# Design review: a minibinder against a Gordonia DUF4406 protein

## The starting design and how it sits

The starting design is a 75-residue minibinder that lays its second and third helices against a DUF4406 domain-containing protein from Gordonia. The target sequence may be a single domain of that protein. All structures and binding outcomes here are computational predictions, not measurements.

Target sequence: MAAHRIYISGPMTGYPSFNFPAFEQAANMLRAIGYDVVSPHEFGEEGEGKSWADYLREDLIAMLDGCTAVATLTGWEESRGAQLEVHVASALEMRVERLEWWAAQPVFGSAV

Starting binder: SEVERQIDETADRIRALYKKEYGRDFNYPVGTMEEAIDFLEAVAATILSTDDPAFAEELFALFVELRRLAALAAQ

On binder helix 2, Glu41 forms a salt bridge with target Arg98, while Leu48 sits among target Gln25, Met29, Leu99 and Glu100. On helix 3, Phe60 covers target Met29, Ala32 and Ile33, Phe63 meets target Ala103, and Arg67 hydrogen-bonds to the backbone near the target's C-terminus.

Every swap is made on the binder. Each trial is compared with the working design, meaning the best design up to that point.

## The helix 3 face and its helix 2 neighbours

Trial 1 combines Val43Ala and Phe63Met. Val43 has no stable contact with the target, and Phe63 rests on target Ala103. The predicted binding outcome, relative to the starting design, is a loss. Ala43 stays out of the interface, and Met63 only grazes target Ile33 and Ala103. A flexible chain may cover this nonpolar patch less well than a ring.

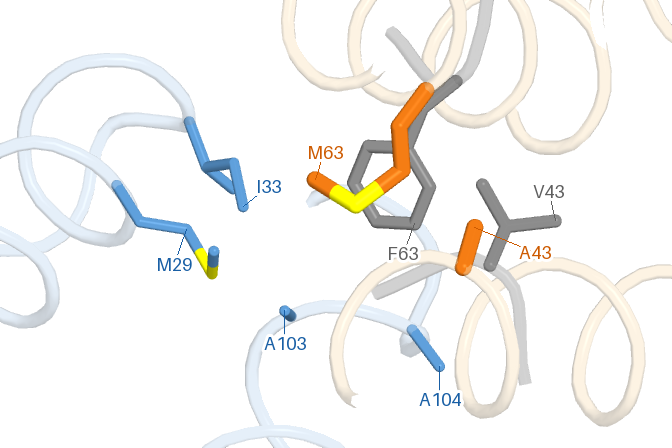
Phe63Met and Val43Ala, with old side chains in gray, new ones in orange, and target Met29, Ile33, Ala103 and Ala104 in blue. Dashes in these pictures mark polar contacts in a single prediction; the description keeps to bonds found in a majority of the models.

Trial 2 makes Glu41Ile and Phe60Pro, replacing the partner of target Arg98 and the ring over target Met29, Ala32 and Ile33. The modelled effect on binding is strongly detrimental. No reliable bound arrangement emerges. Isoleucine cannot form the salt bridge and proline tends to disrupt helices, so either swap could be responsible.

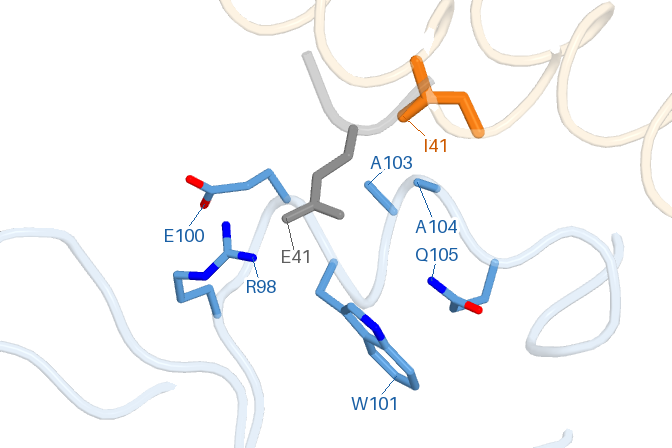
Glu41Ile, overlaid on the earlier design's pose, near target Arg98, Glu100 and Trp101.

Trial 3 pairs Ile37Val with Arg67Leu. Ile37 touches target Pro106, while Arg67 lies against target Ile33 and hydrogen-bonds to the backbone of target Ala103, Gln105 and Phe108. Computed against the working design, the outcome is strongly negative. The binder cannot be placed with confidence, possibly because a leucine side chain offers no hydrogen bonds.

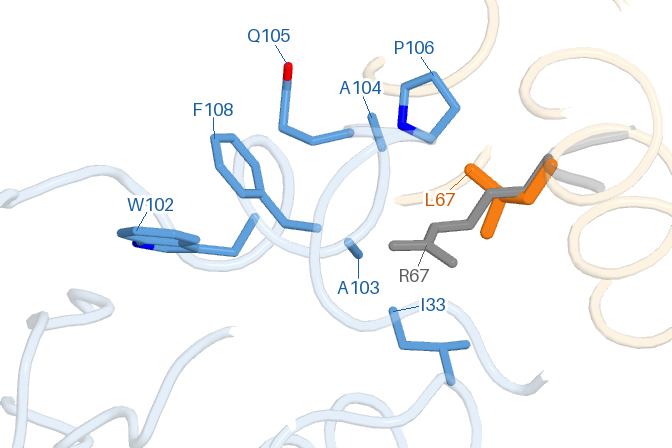
Arg67Leu, overlaid on the earlier design's pose, with target Ile33, Ala103, Gln105 and Phe108.

Trial 4 makes Ala56Arg and Arg67His, changing an alanine without steady target contact and the same backbone-binding arginine. This variant is predicted to bind much more tightly, and it becomes the working design. His67 keeps the hydrogen bond to target Ala103 and nestles against target Ile33, Ala104 and Phe108, while Arg56 just brushes target Gln25. The binder also leaves target Pro106 and brings its Ala44 and Phe63 onto target Met29. A compact ring may let the helices seat better, although this trial does not separate the swaps.

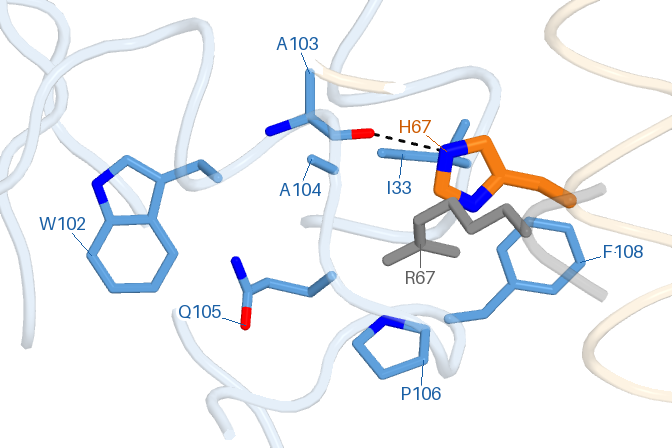
Arg67His among target Ile33, Ala103, Ala104, Pro106 and Phe108.

Trial 5 combines Tyr28Leu, at a loop position outside the interface, with His67Arg, which removes the ring beside target Ile33, Ala104 and Phe108. Predicted affinity decreases relative to the working design. Leu28 makes no lasting contact. Arg67 bonds to the backbone of target Ala103 and Gln105, contact with target Pro106 returns, and binder Phe63 leaves target Met29. This suggests that fit at position 67 matters more than extra hydrogen bonding.

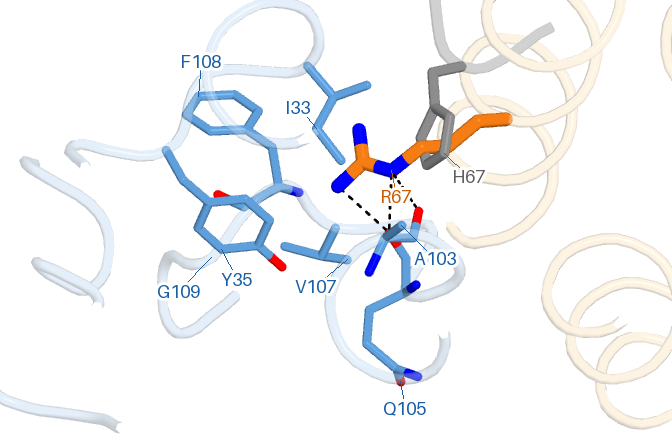
His67Arg beside target Ile33, Ala103, Gln105 and Phe108.

Trial 6 pairs the same His67Arg swap with Phe63Met, where the ring now spans target Met29, Ile33 and Ala103. Set against the working design, the variant is a much weaker predicted binder. Arg67 again reaches the target backbone, but Met63 only skims target Ile33 and Ala103. Read with trials 1 and 5, this suggests a cost from each swap.

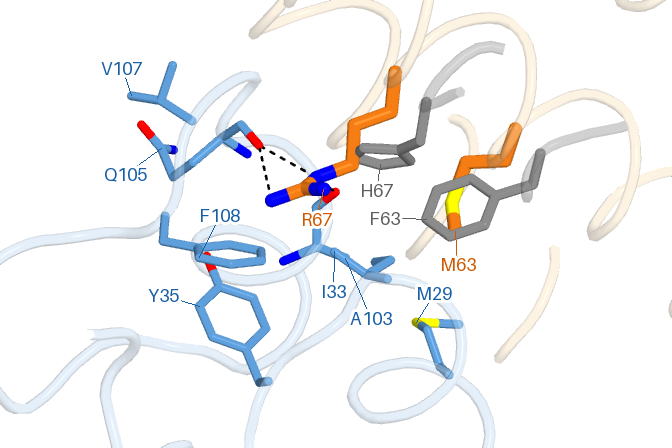
His67Arg and Phe63Met with target Met29, Ile33, Ala103 and Gln105.

## The Arg98 edge and the Met29 patch of the target

Trial 7 makes Met33Ile and Glu41Lys. Binder Met33 has no regular target partner, while Glu41 pairs with target Arg98 and lies against target Glu100. The computed result is a loss of binding. The new isoleucine stays off the target, and Lys41 settles on target Trp101 and Ala104 without a salt bridge. Losing that charge pair is the likeliest cause.

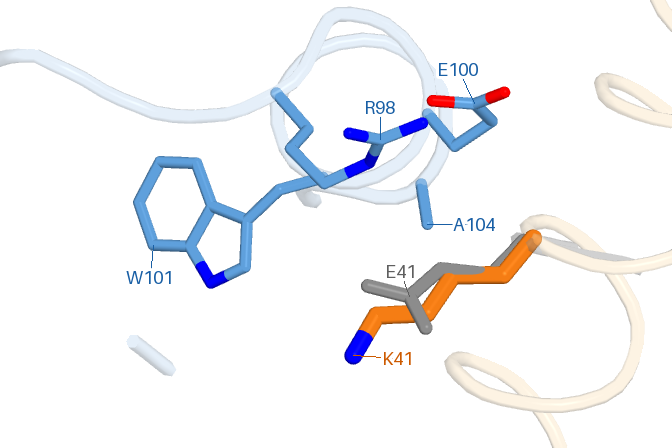
Glu41Lys near target Arg98, Glu100, Trp101 and Ala104.

Trial 8 combines Phe60Met and Phe63Trp. Phe60 touches target Met29 and Ala32, and Phe63 touches target Met29, Ile33 and Ala103. The predicted effect on binding is favorable, and both swaps are carried forward. Met60 lies along target Asn28 and Met29, Trp63 keeps the old ring's partners, and binder Ala44 draws away from target Met29 and Glu100. The larger ring may cover the patch more fully while methionine adapts beside it, but the gain belongs to the pair.

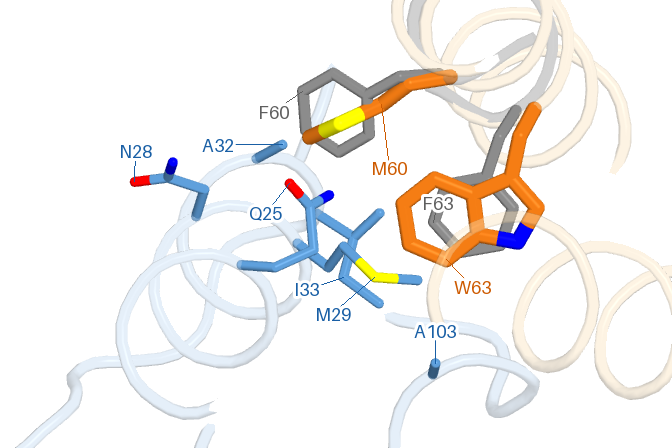
Phe60Met and Phe63Trp against target Asn28, Met29, Ala32, Ile33 and Ala103.

Trial 9 makes Glu41Leu and Ala44Glu. Glu41 holds the bridge to target Arg98, and Ala44 lightly touches target Met29 and Ala103. Computed against the working design, the outcome is strongly negative. The resulting pose is too uncertain to read. Plausibly, leucine forfeits the bridge while the new glutamate crowds a tight space near target Glu100.

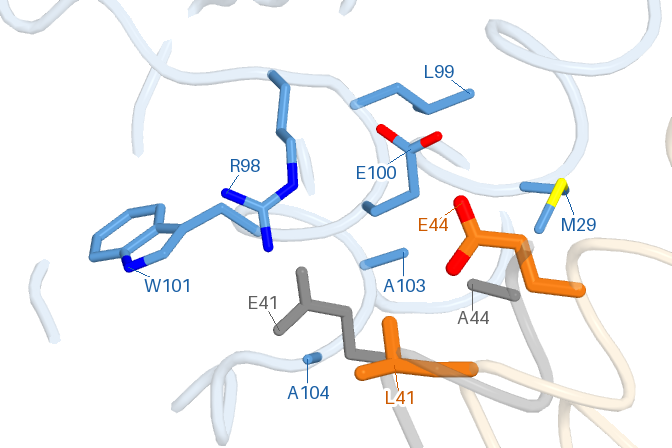
Glu41Leu and Ala44Glu with target Met29, Arg98, Glu100 and Ala103.

Trial 10 pairs Leu40Phe with Leu48Ala. Leu40 rests on target Ala104, and Leu48 reaches target Gln25, Met29, Leu99 and Glu100. The variant is expected to bind more weakly than the working design. Phe40 still meets target Ala104, but Ala48 hardly reaches target Met29, Leu99 and Glu100. Alanine probably leaves empty a space that leucine fills.

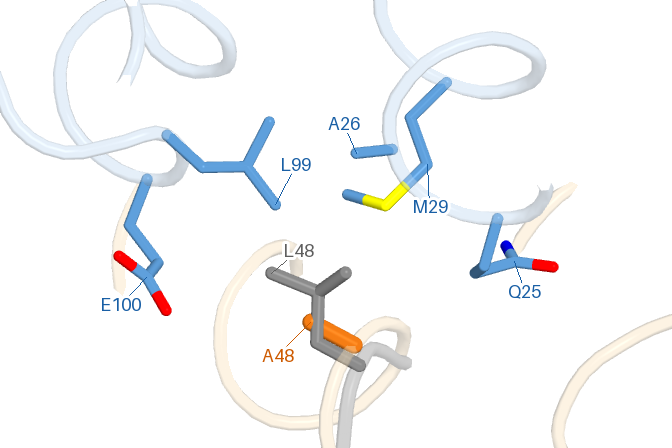
Leu48Ala facing target Gln25, Ala26, Met29, Leu99 and Glu100.

Trial 11 makes Glu41Asn and His67Glu, replacing the partner of target Arg98 and the hydrogen-bond donor to target Ala103. Predicted affinity decreases sharply. No dependable pose is found. Asparagine lacks the charge for a salt bridge, and charged glutamate cannot donate to a backbone carbonyl, so both anchors may be lost.

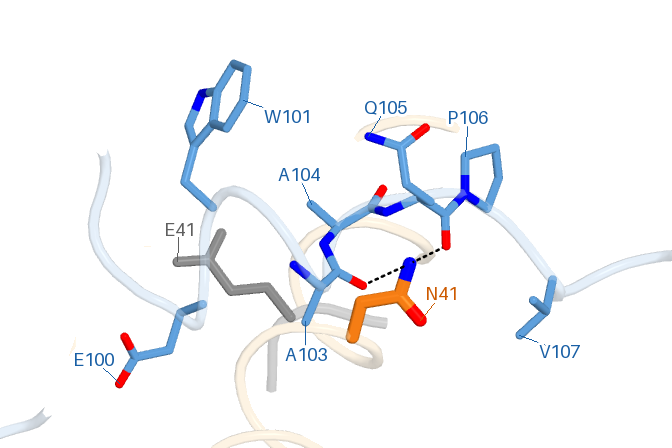
Glu41Asn with target Glu100, Trp101, Ala103 and Ala104.

Trial 12 combines Glu41Ser and Arg68Ile. Besides its salt bridge, Glu41 contacts target Glu100 and Ala104, whereas Arg68 has no steady partner on the target. Set against the working design, the variant is a much weaker modelled binder. Ser41 scarcely reaches those target residues, and Ile68 stays clear of the interface. Serine seems to lack both the reach and the charge needed here.

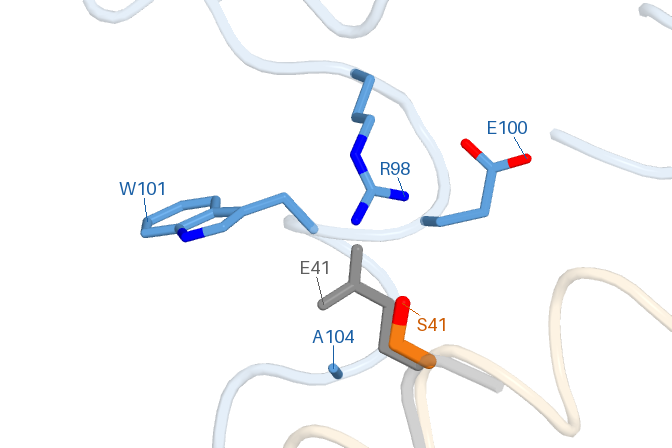
Glu41Ser near target Arg98, Glu100, Trp101 and Ala104.

Trial 13 makes Glu41Gln and Leu48Val, at the bridge to target Arg98 and the contact spanning target Gln25, Met29, Leu99 and Glu100. The predicted binding outcome is a large loss. Gln41 still lies against target Glu100 and Ala104 but forms no salt bridge, and Val48 retains only target Met29. The missing charge and the shorter side chain probably both contribute.

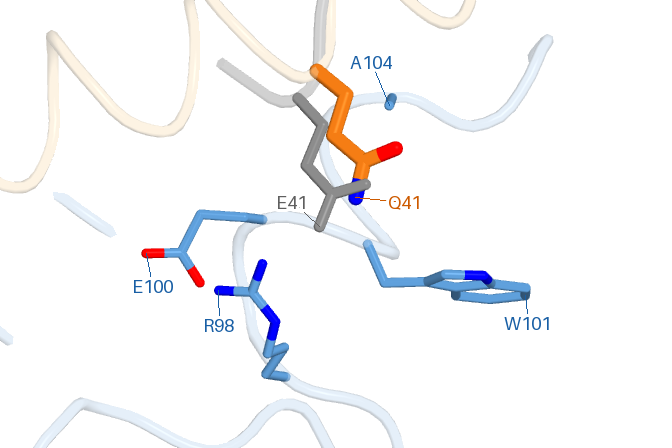
Glu41Gln beside target Arg98, Glu100, Trp101 and Ala104.

## Around target Ile33, Ala104 and the C-terminal loop

Trial 14 pairs Ile37Arg with Trp63Phe. Ile37 touches target Ala104 and Pro106, and Trp63 covers target Met29, Ile33 and Ala103. The computed effect on binding is about neutral, so the working design stays as it is. Arg37 grazes target Ala104 and Gln105, Phe63 keeps tryptophan's partners, and binder Ala44 returns to target Met29 and Glu100. Either ring appears workable at position 63, though the swaps could offset each other.

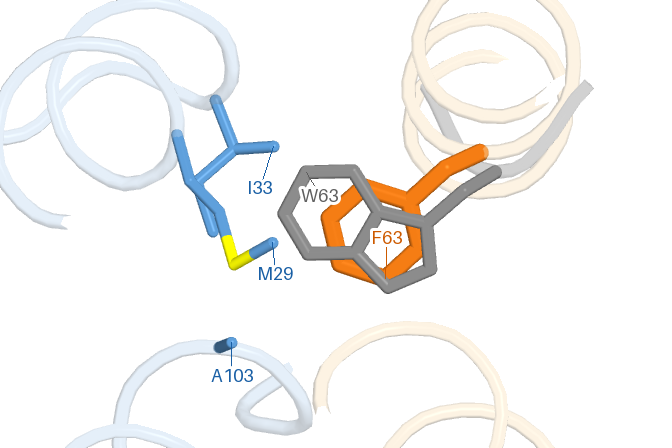
Trp63Phe over target Met29, Ile33 and Ala103.

Trial 15 makes Leu40Tyr and Glu41Arg. Both old residues touch target Ala104, and Glu41 also pairs with target Arg98. Computed against the working design, the outcome is strongly negative. Tyr40 extends to target Val107 and Phe108, Arg41 retains only target Ala104, and binder His67 loses its hydrogen bond to target Ala103. The added loop contacts apparently cannot replace those polar interactions.

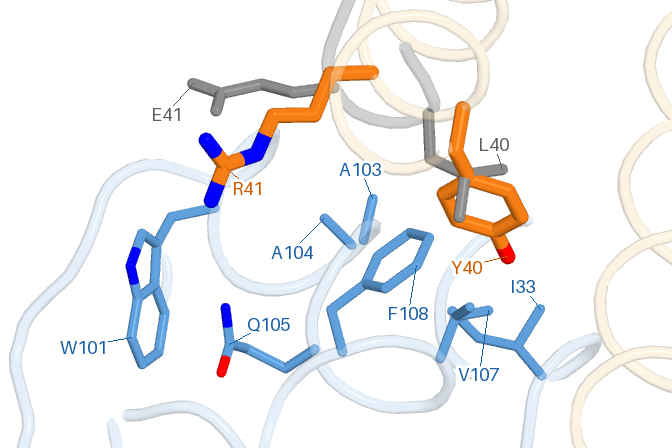
Glu41Arg and Leu40Tyr with target Trp101, Ala104, Val107 and Phe108.

Trial 16 combines Leu40Ile and His67Val. Both old residues meet target Ala104, and His67 also touches target Ile33 and bonds to target Ala103. The variant is predicted to bind much more weakly. Ile40 preserves its contact, while Val67 sits on target Ile33 and Pro106 without a hydrogen bond. That missing bond is a likely cause, and new contacts elsewhere with target Val107 and Phe108 do not appear to compensate.

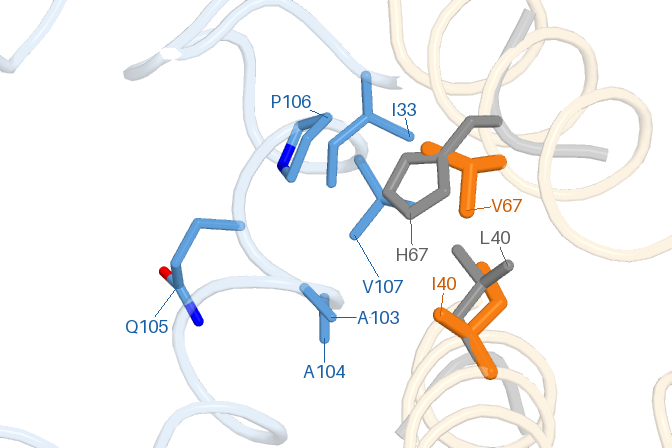
His67Val and Leu40Ile near target Ile33, Ala103, Ala104 and Pro106.

Trial 17 makes Met33Pro and Val64Phe. Binder Met33 lies outside the interface, and Val64 only brushes target Ala32. Predicted affinity increases, and both swaps join the working design. Phe64 spans target Ala32 and Phe108, while binder Ala44 and Ala45 settle onto target Glu100. The ring may help by linking the target's helix and loop surfaces. Pro33 has no steady target contact, so any share it has in the gain is unexplained.

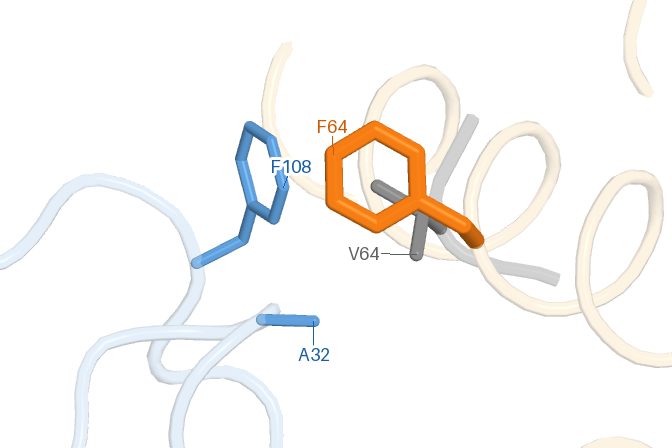
Val64Phe with target Ala32 and Phe108.

## The whole interface

The best design overall comes from trial 17 and carries Met33Pro, Ala56Arg, Phe60Met, Phe63Trp, Val64Phe and Arg67His. It is predicted to bind far better than the starting design, with a confidently modelled interface.

Final binder: SEVERQIDETADRIRALYKKEYGRDFNYPVGTPEEAIDFLEAVAATILSTDDPAFREELMALWFELHRLAALAAQ

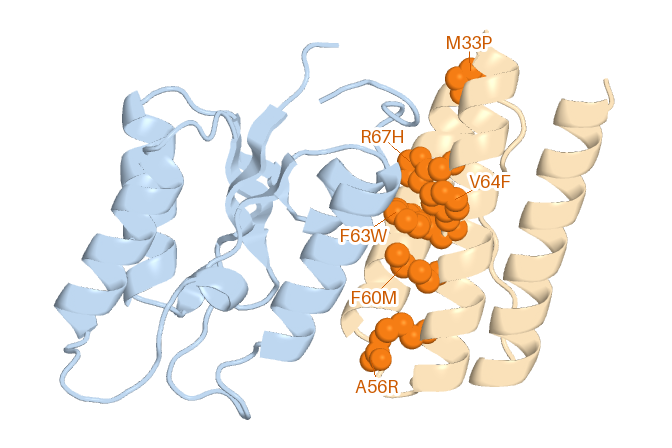
The final complex, with the target in pale blue, the binder in pale orange and side chains that differ from the start as orange spheres.

## What this target wants from a binder

On binder helix 2, the predictions favor glutamate at position 41, facing target Arg98. Every variant that replaces it fares worse, although each carries a second swap. Charge alone does not explain the size of these losses, since the lysine variant suffers less than the neutral ones. Leucine at 48 appears to supply the reach needed between target Met29 and Leu99. Alanine at 44 and leucine at 40 are reasonable defaults, because their replacements are tested only alongside other suspect swaps.

On binder helix 3, the predictions favor histidine at 67, which combines compact packing with a hydrogen bond to the backbone of target Ala103. They also favor phenylalanine or tryptophan at 63, over target Met29 and Ile33. Phenylalanine at 64, methionine at 60 and arginine at 56 all contact the target in the best design, but none is tested alone.

The changes to avoid, on these predictions, are removing the acid at binder position 41, shortening 48, putting methionine at 63, and using arginine, glutamate or an aliphatic residue at 67. Proline within helix 3 is also suspect. Extra contact with the target's C-terminal loop looks worthwhile only when the salt bridge and the histidine hydrogen bond stay in place.